# Designing a minibinder for a patch of loops and charges

How do you grip a surface where greasy side chains sit among charged ones? This site on a DUF6907 domain-containing protein from Streptomyces mixes exposed tyrosine, valine and isoleucine with acidic and basic residues. Covering it means shielding the hydrophobic groups from water without stranding the charges. All structures and binding effects here are computed predictions, not experimental measurements.

Target sequence: MTAPRTVTVYTADHGDVTMPEPSWCTGVHPAEGYRVDIEHQAEEIELTVETPCHGPVVVAKAGLLQRPFAEIGPKAPLVMVEFDELHEYDSESLGGLLDSLVAWAIGPMHQLHERLRLLEDAQ

Starting minibinder: GDKYIDYLKMKIKYFEKLAEKYKDKSPEIAAFINSVISEIKKKLYIYEKNGYTEPEAYRFVQKIYAARRKIQRMIRKYEKENKGKGGKKKKNK

The predicted pose of the binder on its target:
Amino acid sequence: MTAPRTVTVYTADHGDVTMPEPSWCTGVHPAEGYRVDIEHQAEEIELTVETPCHGPVVVAKAGLLQRPFAEIGPKAPLVMVEFDELHEYDSESLGGLLDSLVAWAIGPMHQLHERLRLLEDAQ
Amino acid sequence: GDKYIDYLKMKIKYFEKLAEKYKDKSPEIAAFINSVISEIKKKLYIYEKNGYTEPEAYRFVQKIYAARRKIQRMIRKYEKENKGKGGKKKKNK
């Protein structure tokens, strides 16, 4: 048996707003924002690769998010995907990037896609 | 009201308050926030003068979301680097 978790977020325009806290949300909600901007955020899944000049770098991030009170864009859960800036690779590190991309796609990104589909179906 | 115009105006106010909070704590964070404010003000001017299409405005709102997330990461890093020193300070006596 699981009781719904709730969170209260102070907003500049609507005072305290109480809402369900999704199980995937980290619980970080900055105060003194506006109700339309309230955002649930999951821990990000990161794609980290080794580079010749800078060692390990994070080249992509993804994660669940939701803006339950948005007036612009969907209120439903979404996945954000962020790709980082330019990086340089030699043949060995480019091979590592390729292997990591495949692993990231079939592993954590695939799982994230399935989680998003389940959240959409549960509406 | 116009929900995109209203949203841009609201975000300018939000970011101006946030930049003021970090003005003396981290000039780097404040400068980045001010650059975001400048971009929003330019778009607001253009949209009010010339209008906009919804896909265009929505893409810009997504840029604001991305900028906010980057600012959150910068603030989190600042707070970790200044743990135990900056947590007790109050501005404005």

The binder meets the target with helices 1 and 3. Each design makes substitutions in the current lead, initially the starting sequence, and is compared with it.

## The middle of helix 3

What happens with Tyr65 to Met and Arg73 to Tyr? Tyr65 rests against target Arg67 and hydrogen-bonds to the backbone of target Ile72. Arg73 forms salt bridges with target Glu44 and Glu82, beside target Lys61.

Result: The pair is expected to hurt. Met65 touches target Asp37 and Arg67 but lacks the hydrogen bond, and Tyr73 finds no lasting partner. Either loss could be responsible.

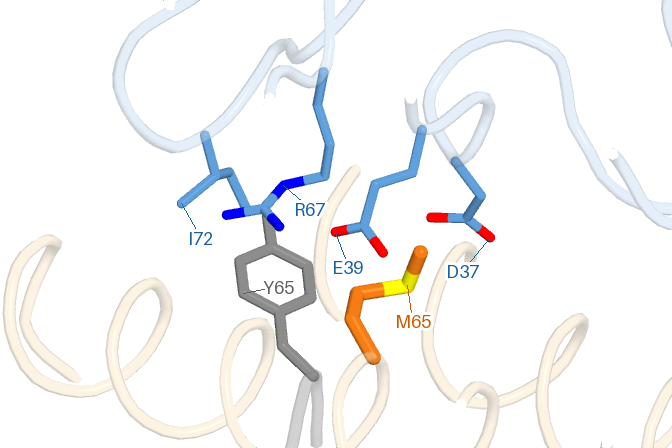
Tyr65 to Met near target Asp37, Arg67 and Ile72, with the old side chain gray, the new one orange and target residues blue. Dashes in these pictures mark polar contacts in a single prediction; a bond that most other predictions lack is treated as absent in the text.

How about Tyr4 to Leu with Tyr65 to Glu? Both tyrosines contact target Ile72, and Tyr65 also meets target Arg67.

Result: Predicted affinity decreases sharply. No reliable bound arrangement emerges, so contacts cannot explain the drop.

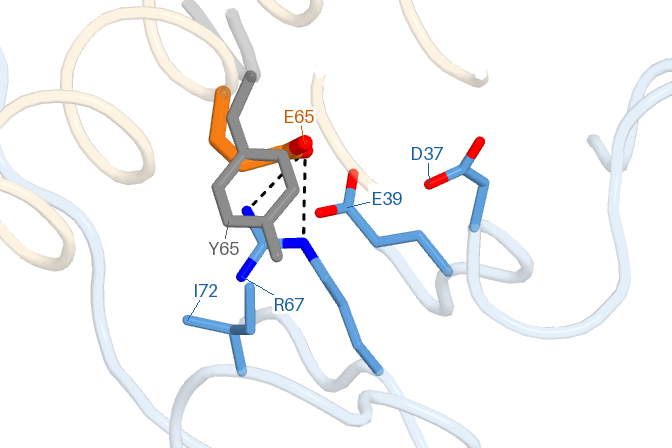
Tyr65 to Glu, with target Asp37, Glu39, Arg67 and Ile72.

## Helix 1 and the target's loops

What do Met10 to Arg, Tyr14 to Leu and Tyr65 to Phe do together? Met10 covers target Tyr34 and Val36, Tyr14 lies on target Gly33 and Tyr34, and Tyr65 bridges target Arg67 and Ile72.

Result: This design is predicted to bind worse. Arg10 keeps only target Tyr34, Leu14 merely grazes the loop, and Phe65 has no hydroxyl for hydrogen bonding. Binder Tyr7 also lets go of target Asp37, so the damage may be shared.

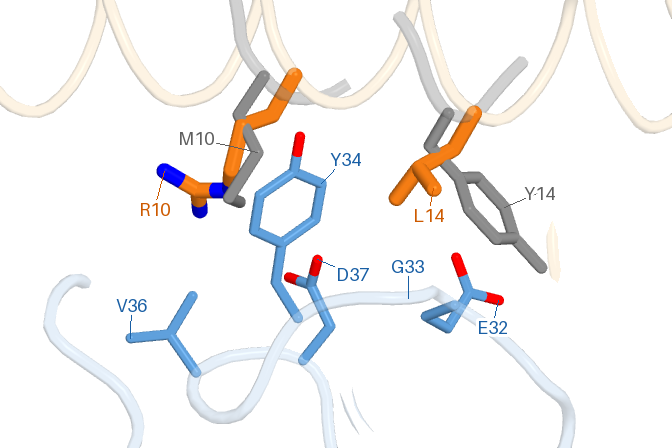
Met10 to Arg and Tyr14 to Leu, with target Gly33, Tyr34 and Val36.

What about Tyr7 to Gly, Lys11 to His and Arg73 to Tyr? Tyr7 touches target Val36 and Ile72 and hydrogen-bonds to target Asp37. Lys11 pairs with that aspartate, and Arg73 with target Glu44 and Glu82.

Result: The combination is predicted to diminish binding. Gly7 and Tyr73 hold nothing consistently, and His11 hardly reaches target Asp37. Both helices lose polar contacts, a plausible cause.

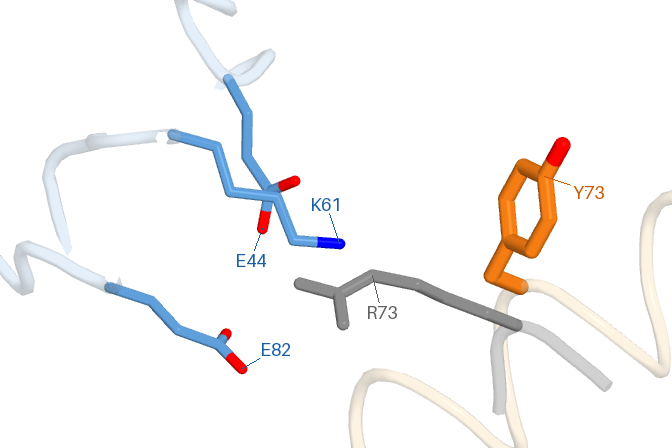
Arg73 to Tyr, with target Glu44, Lys61 and Glu82.

What does Lys3 to Asn do alone? Lys3 leans on target Ile72.

Result: It is expected to reduce affinity. Asn3 only brushes target Glu71, and binder Tyr7 and Tyr65 also lose their contacts with target Ile72. Lysine's longer hydrocarbon stem probably helps seat that loop.

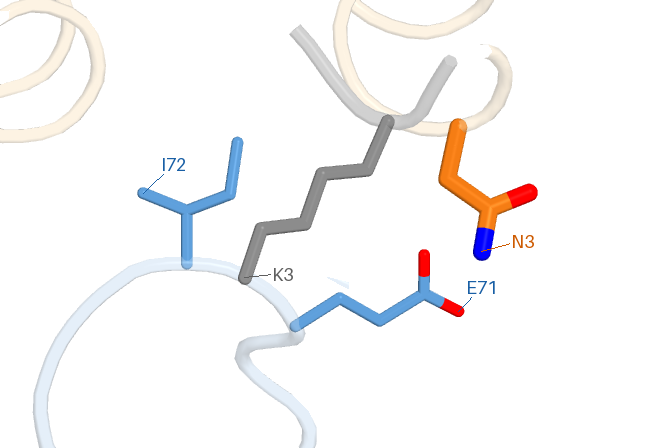
Lys3 to Asn, with target Glu71 and Ile72.

## The charged face opposite helix 3

How does Tyr65 to Arg fare? The tyrosine lies against target Arg67 and bonds to the target's Ile72 backbone.

Result: Predicted affinity increases, and Arg65 joins the current lead. It preserves both contacts, despite putting like charges close together. Arginines can stack, and the nearby acids may offset the repulsion, but the contacts alone do not explain the gain.

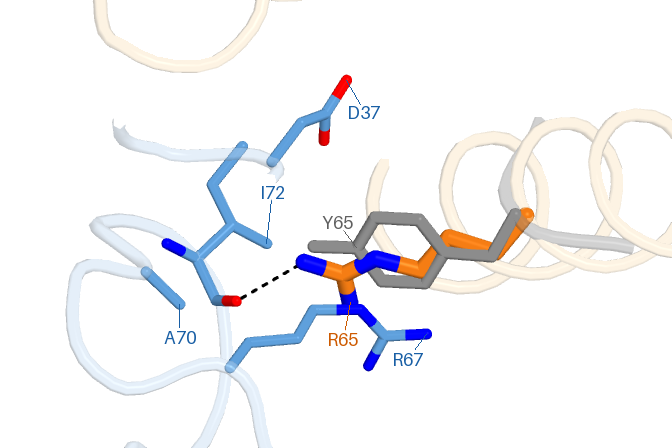
Tyr65 to Arg, with target Asp37, Arg67 and Ile72.

What follows from Lys3 to Phe and Arg73 to Val? Lys3 touches target Ile72, while Arg73 links target Glu44 and Glu82.

Result: The design is predicted to bind worse. Phe3 keeps target Ile72 and adds Glu71, but Val73 has no stable contact. The missing salt bridges are the likelier cause.

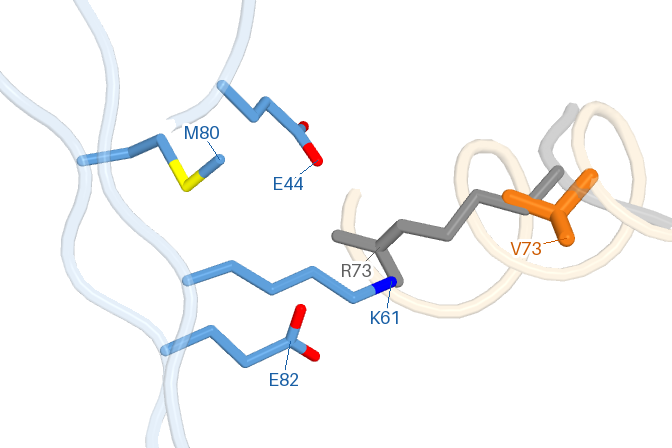
Arg73 to Val, with target Glu44, Lys61 and Glu82.

What about Lys11 to Gln, Tyr22 to Trp and Arg69 to Leu? Lys11 forms a salt bridge with target Asp37, and Tyr22 has no regular target contact. In the current lead, Arg69 touches target Met80 and sits near the like charge of target Arg67.

Result: Together they are predicted to boost binding, and all three carry forward. Gln11 hydrogen-bonds to target Asp37, Trp22 stays out of contact, and Leu69 skims target Glu39 and Gln41. Reduced repulsion may contribute, though no substitution can be credited separately.

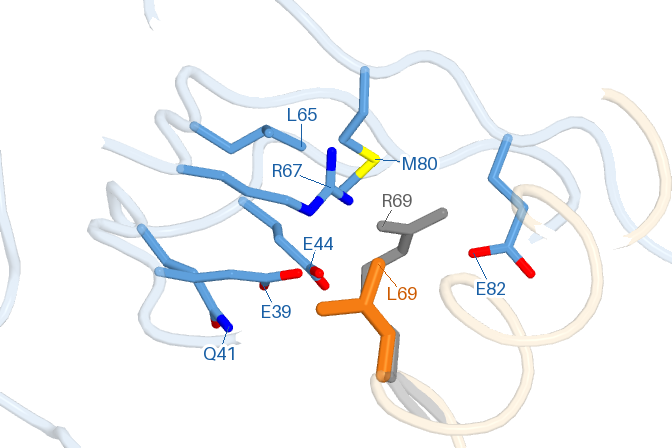
Arg69 to Leu, with target Glu39, Gln41, Arg67 and Met80.

## Around target Tyr34 and Asp37

What does Met10 to Val change? The methionine spans target Tyr34 and Val36.

Result: The substitution is expected to hurt. Val10 retains only target Tyr34, perhaps because a short, branched side chain cannot follow the surface as well.

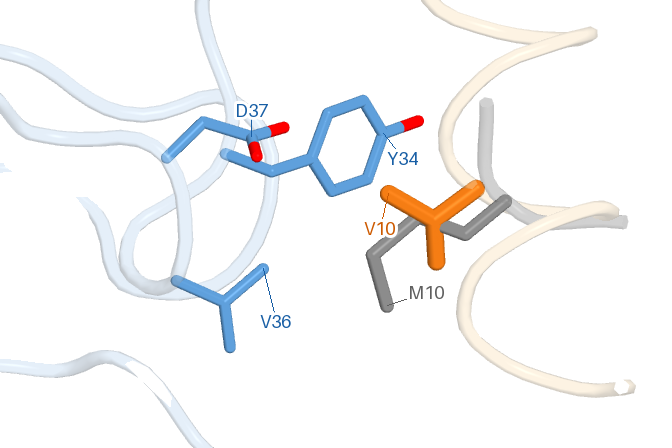
Met10 to Val, with target Tyr34 and Val36.

And Met10 to Phe? This puts a ring where methionine meets the same two target residues.

Result: Predicted affinity decreases. Phe10 also contacts only target Tyr34, and binder Tyr7 loses its hydrogen bond to target Asp37. The rigid ring may disturb its neighbors.

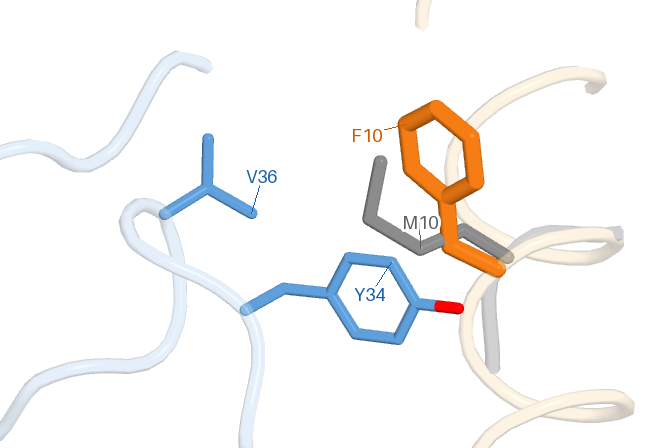
Met10 to Phe, with target Tyr34 and Val36.

What happens with Tyr7 to Phe, Tyr14 to Gln and Arg73 to Lys? Tyr7 contacts target Asp37 and Ile72, Tyr14 covers target Gly33 and Tyr34, and Arg73 engages target Glu44 and Glu82.

Result: The set is expected to reduce affinity greatly. The binder shifts on the target, with Phe7 losing Asp37, Gln14 losing Gly33 and Lys73 losing Glu82. Binder Lys17 also parts from target Glu32. These losses probably compound.

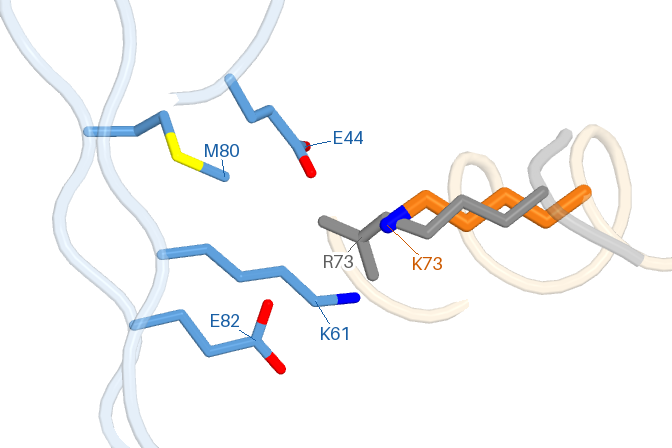
Arg73 to Lys, with target Glu44, Lys61 and Glu82.

## Across both helices

How do Tyr7 to Trp and Leu69 to Arg fare? Tyr7 hydrogen-bonds to target Asp37 and touches Ile72, while Leu69 scarcely reaches target Glu39 and Gln41.

Result: This design is predicted to bind better and becomes the current lead. Trp7 keeps both contacts, its ring NH able to replace the hydroxyl. The restored Arg69 now forms salt bridges with target Glu39 and Glu44 and lies against Gln41 and Met80. Binder Met10 gains a backbone hydrogen bond to target Tyr34, though binder Lys17 loses target Glu32. Either substitution may drive the gain.

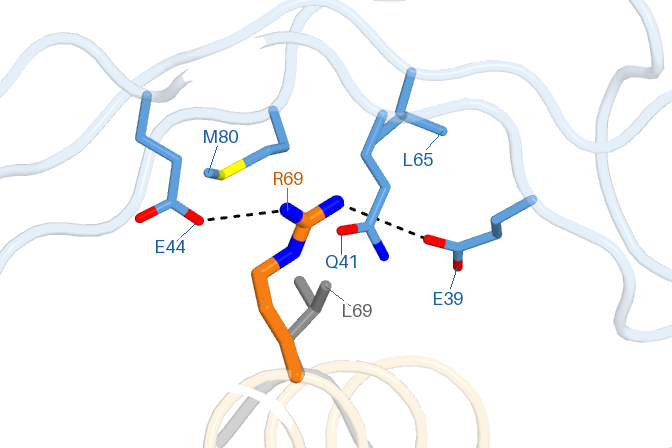
Leu69 to Arg, with target Glu39, Gln41, Glu44 and Met80.

What about Met10 to Lys with Pro27 to Ser? Met10 packs against and hydrogen-bonds to target Tyr34. Pro27, in helix 2, has no persistent target contact.

Result: Predicted affinity is essentially unchanged, and the current lead stays. Lys10 keeps the packing without the hydrogen bond, and Ser27 remains out of contact. Lysine's flexible stem may stand in for methionine.

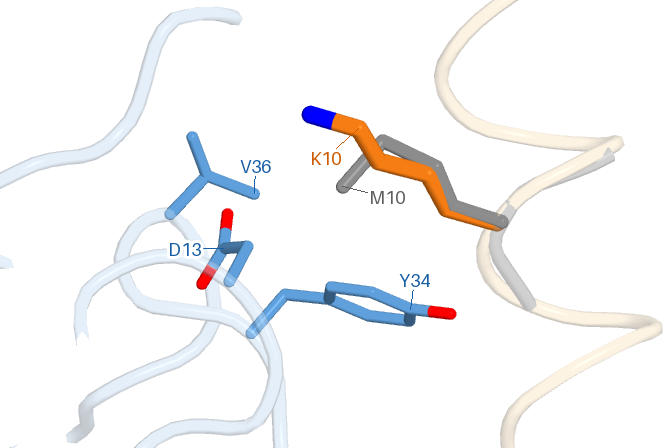
Met10 to Lys, with target Asp13, Tyr34 and Val36.

What comes of Trp7 to Asn, Met10 to Ile and Arg73 to Asn? Trp7 holds target Asp37 and Ile72, Met10 holds target Tyr34, and Arg73 holds target Glu44 and Glu82.

Result: They are predicted to diminish binding severely. Asn7 and Ile10 still touch the target but lose their hydrogen bonds, and Asn73 only grazes target Lys61. Weakening both helices at once likely explains the drop.

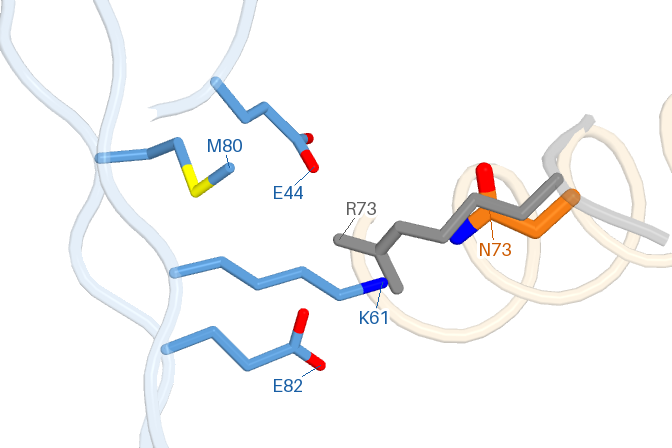
Arg73 to Asn, with target Glu44, Lys61 and Glu82.

How about Tyr4 to His, Tyr14 to Met and Gln72 to Met? Tyr4 rests on target Ile72, Tyr14 rests on target Gly33 and Tyr34, and binder Gln72 hydrogen-bonds to target Gln41.

Result: The trio is expected to hurt. His4 and Met14 keep those contacts, with Met14 adding target Glu32, but Met72 trades its hydrogen bond for contact with target Pro30. Binder Arg69 also loses target Glu44. The added packing apparently fails to repay the polar losses.

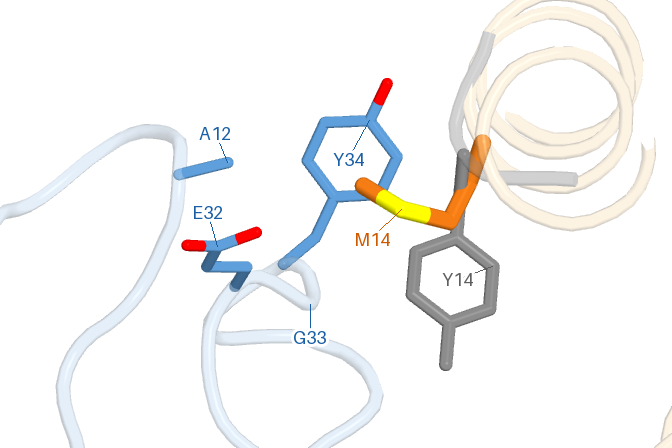
Tyr14 to Met, with target Glu32, Gly33 and Tyr34.

What do Gln11 to Ala and Lys17 to Ser do? Gln11 hydrogen-bonds to target Asp37, while Lys17 now has no consistent partner.

Result: Predicted affinity decreases. Ala11 loses contact, Ser17 hardly meets target Glu32, and binder Met10 loses its backbone bond to target Tyr34. Removing a partner from Asp37 is the likelier cause.

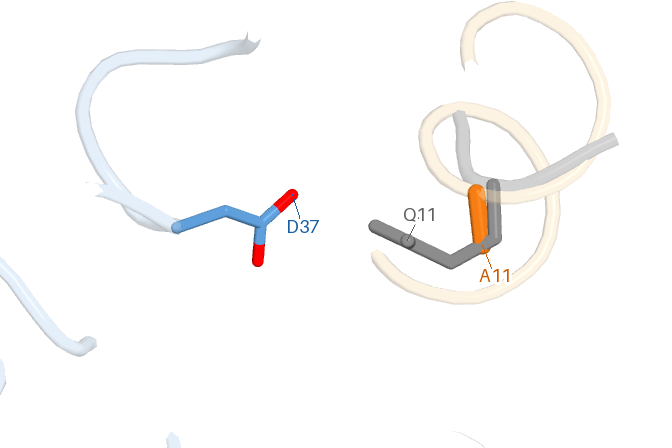
Gln11 to Ala, with target Asp37.

## What this target wants

The best design overall carries Tyr7 to Trp, Lys11 to Gln, Tyr22 to Trp and Tyr65 to Arg, with Arg69 restored. It is predicted to bind far better than the start, with a confidently modelled interface.

Final sequence: GDKYIDWLKMQIKYFEKLAEKWKDKSPEIAAFINSVISEIKKKLYIYEKNGYTEPEAYRFVQKIRAARRKIQRMIRKYEKENKGKGGKKKKNK

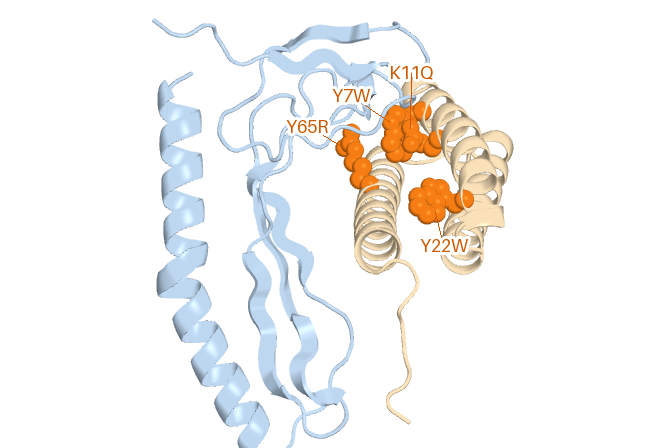
The final complex, with the target pale blue, the binder pale orange and side chains that differ from the start as orange spheres.

On helix 1, the predictions favor a ring that can donate a hydrogen bond at position 7, between target Asp37 and Ile72, and another donor such as Gln11 for Asp37. Target Tyr34 suits a flexible chain at position 10, methionine or perhaps lysine, alongside Tyr14. Binder Lys3, Tyr4, Tyr58 and Val61 enclose target Ile72.

On helix 3, they favor long, polar side chains: Arg65 at the target's Ile72 backbone, Arg68 at Asp37, Gln72 at Gln41, and Arg69 and Arg73 across Glu39, Glu44 and Glu82.

They argue against asparagine at position 3, valine or phenylalanine at position 10, and dropping the hydrogen bonds at positions 7 and 65. Every design replacing Arg73 is also predicted to bind worse, even with lysine, although each carries other substitutions too.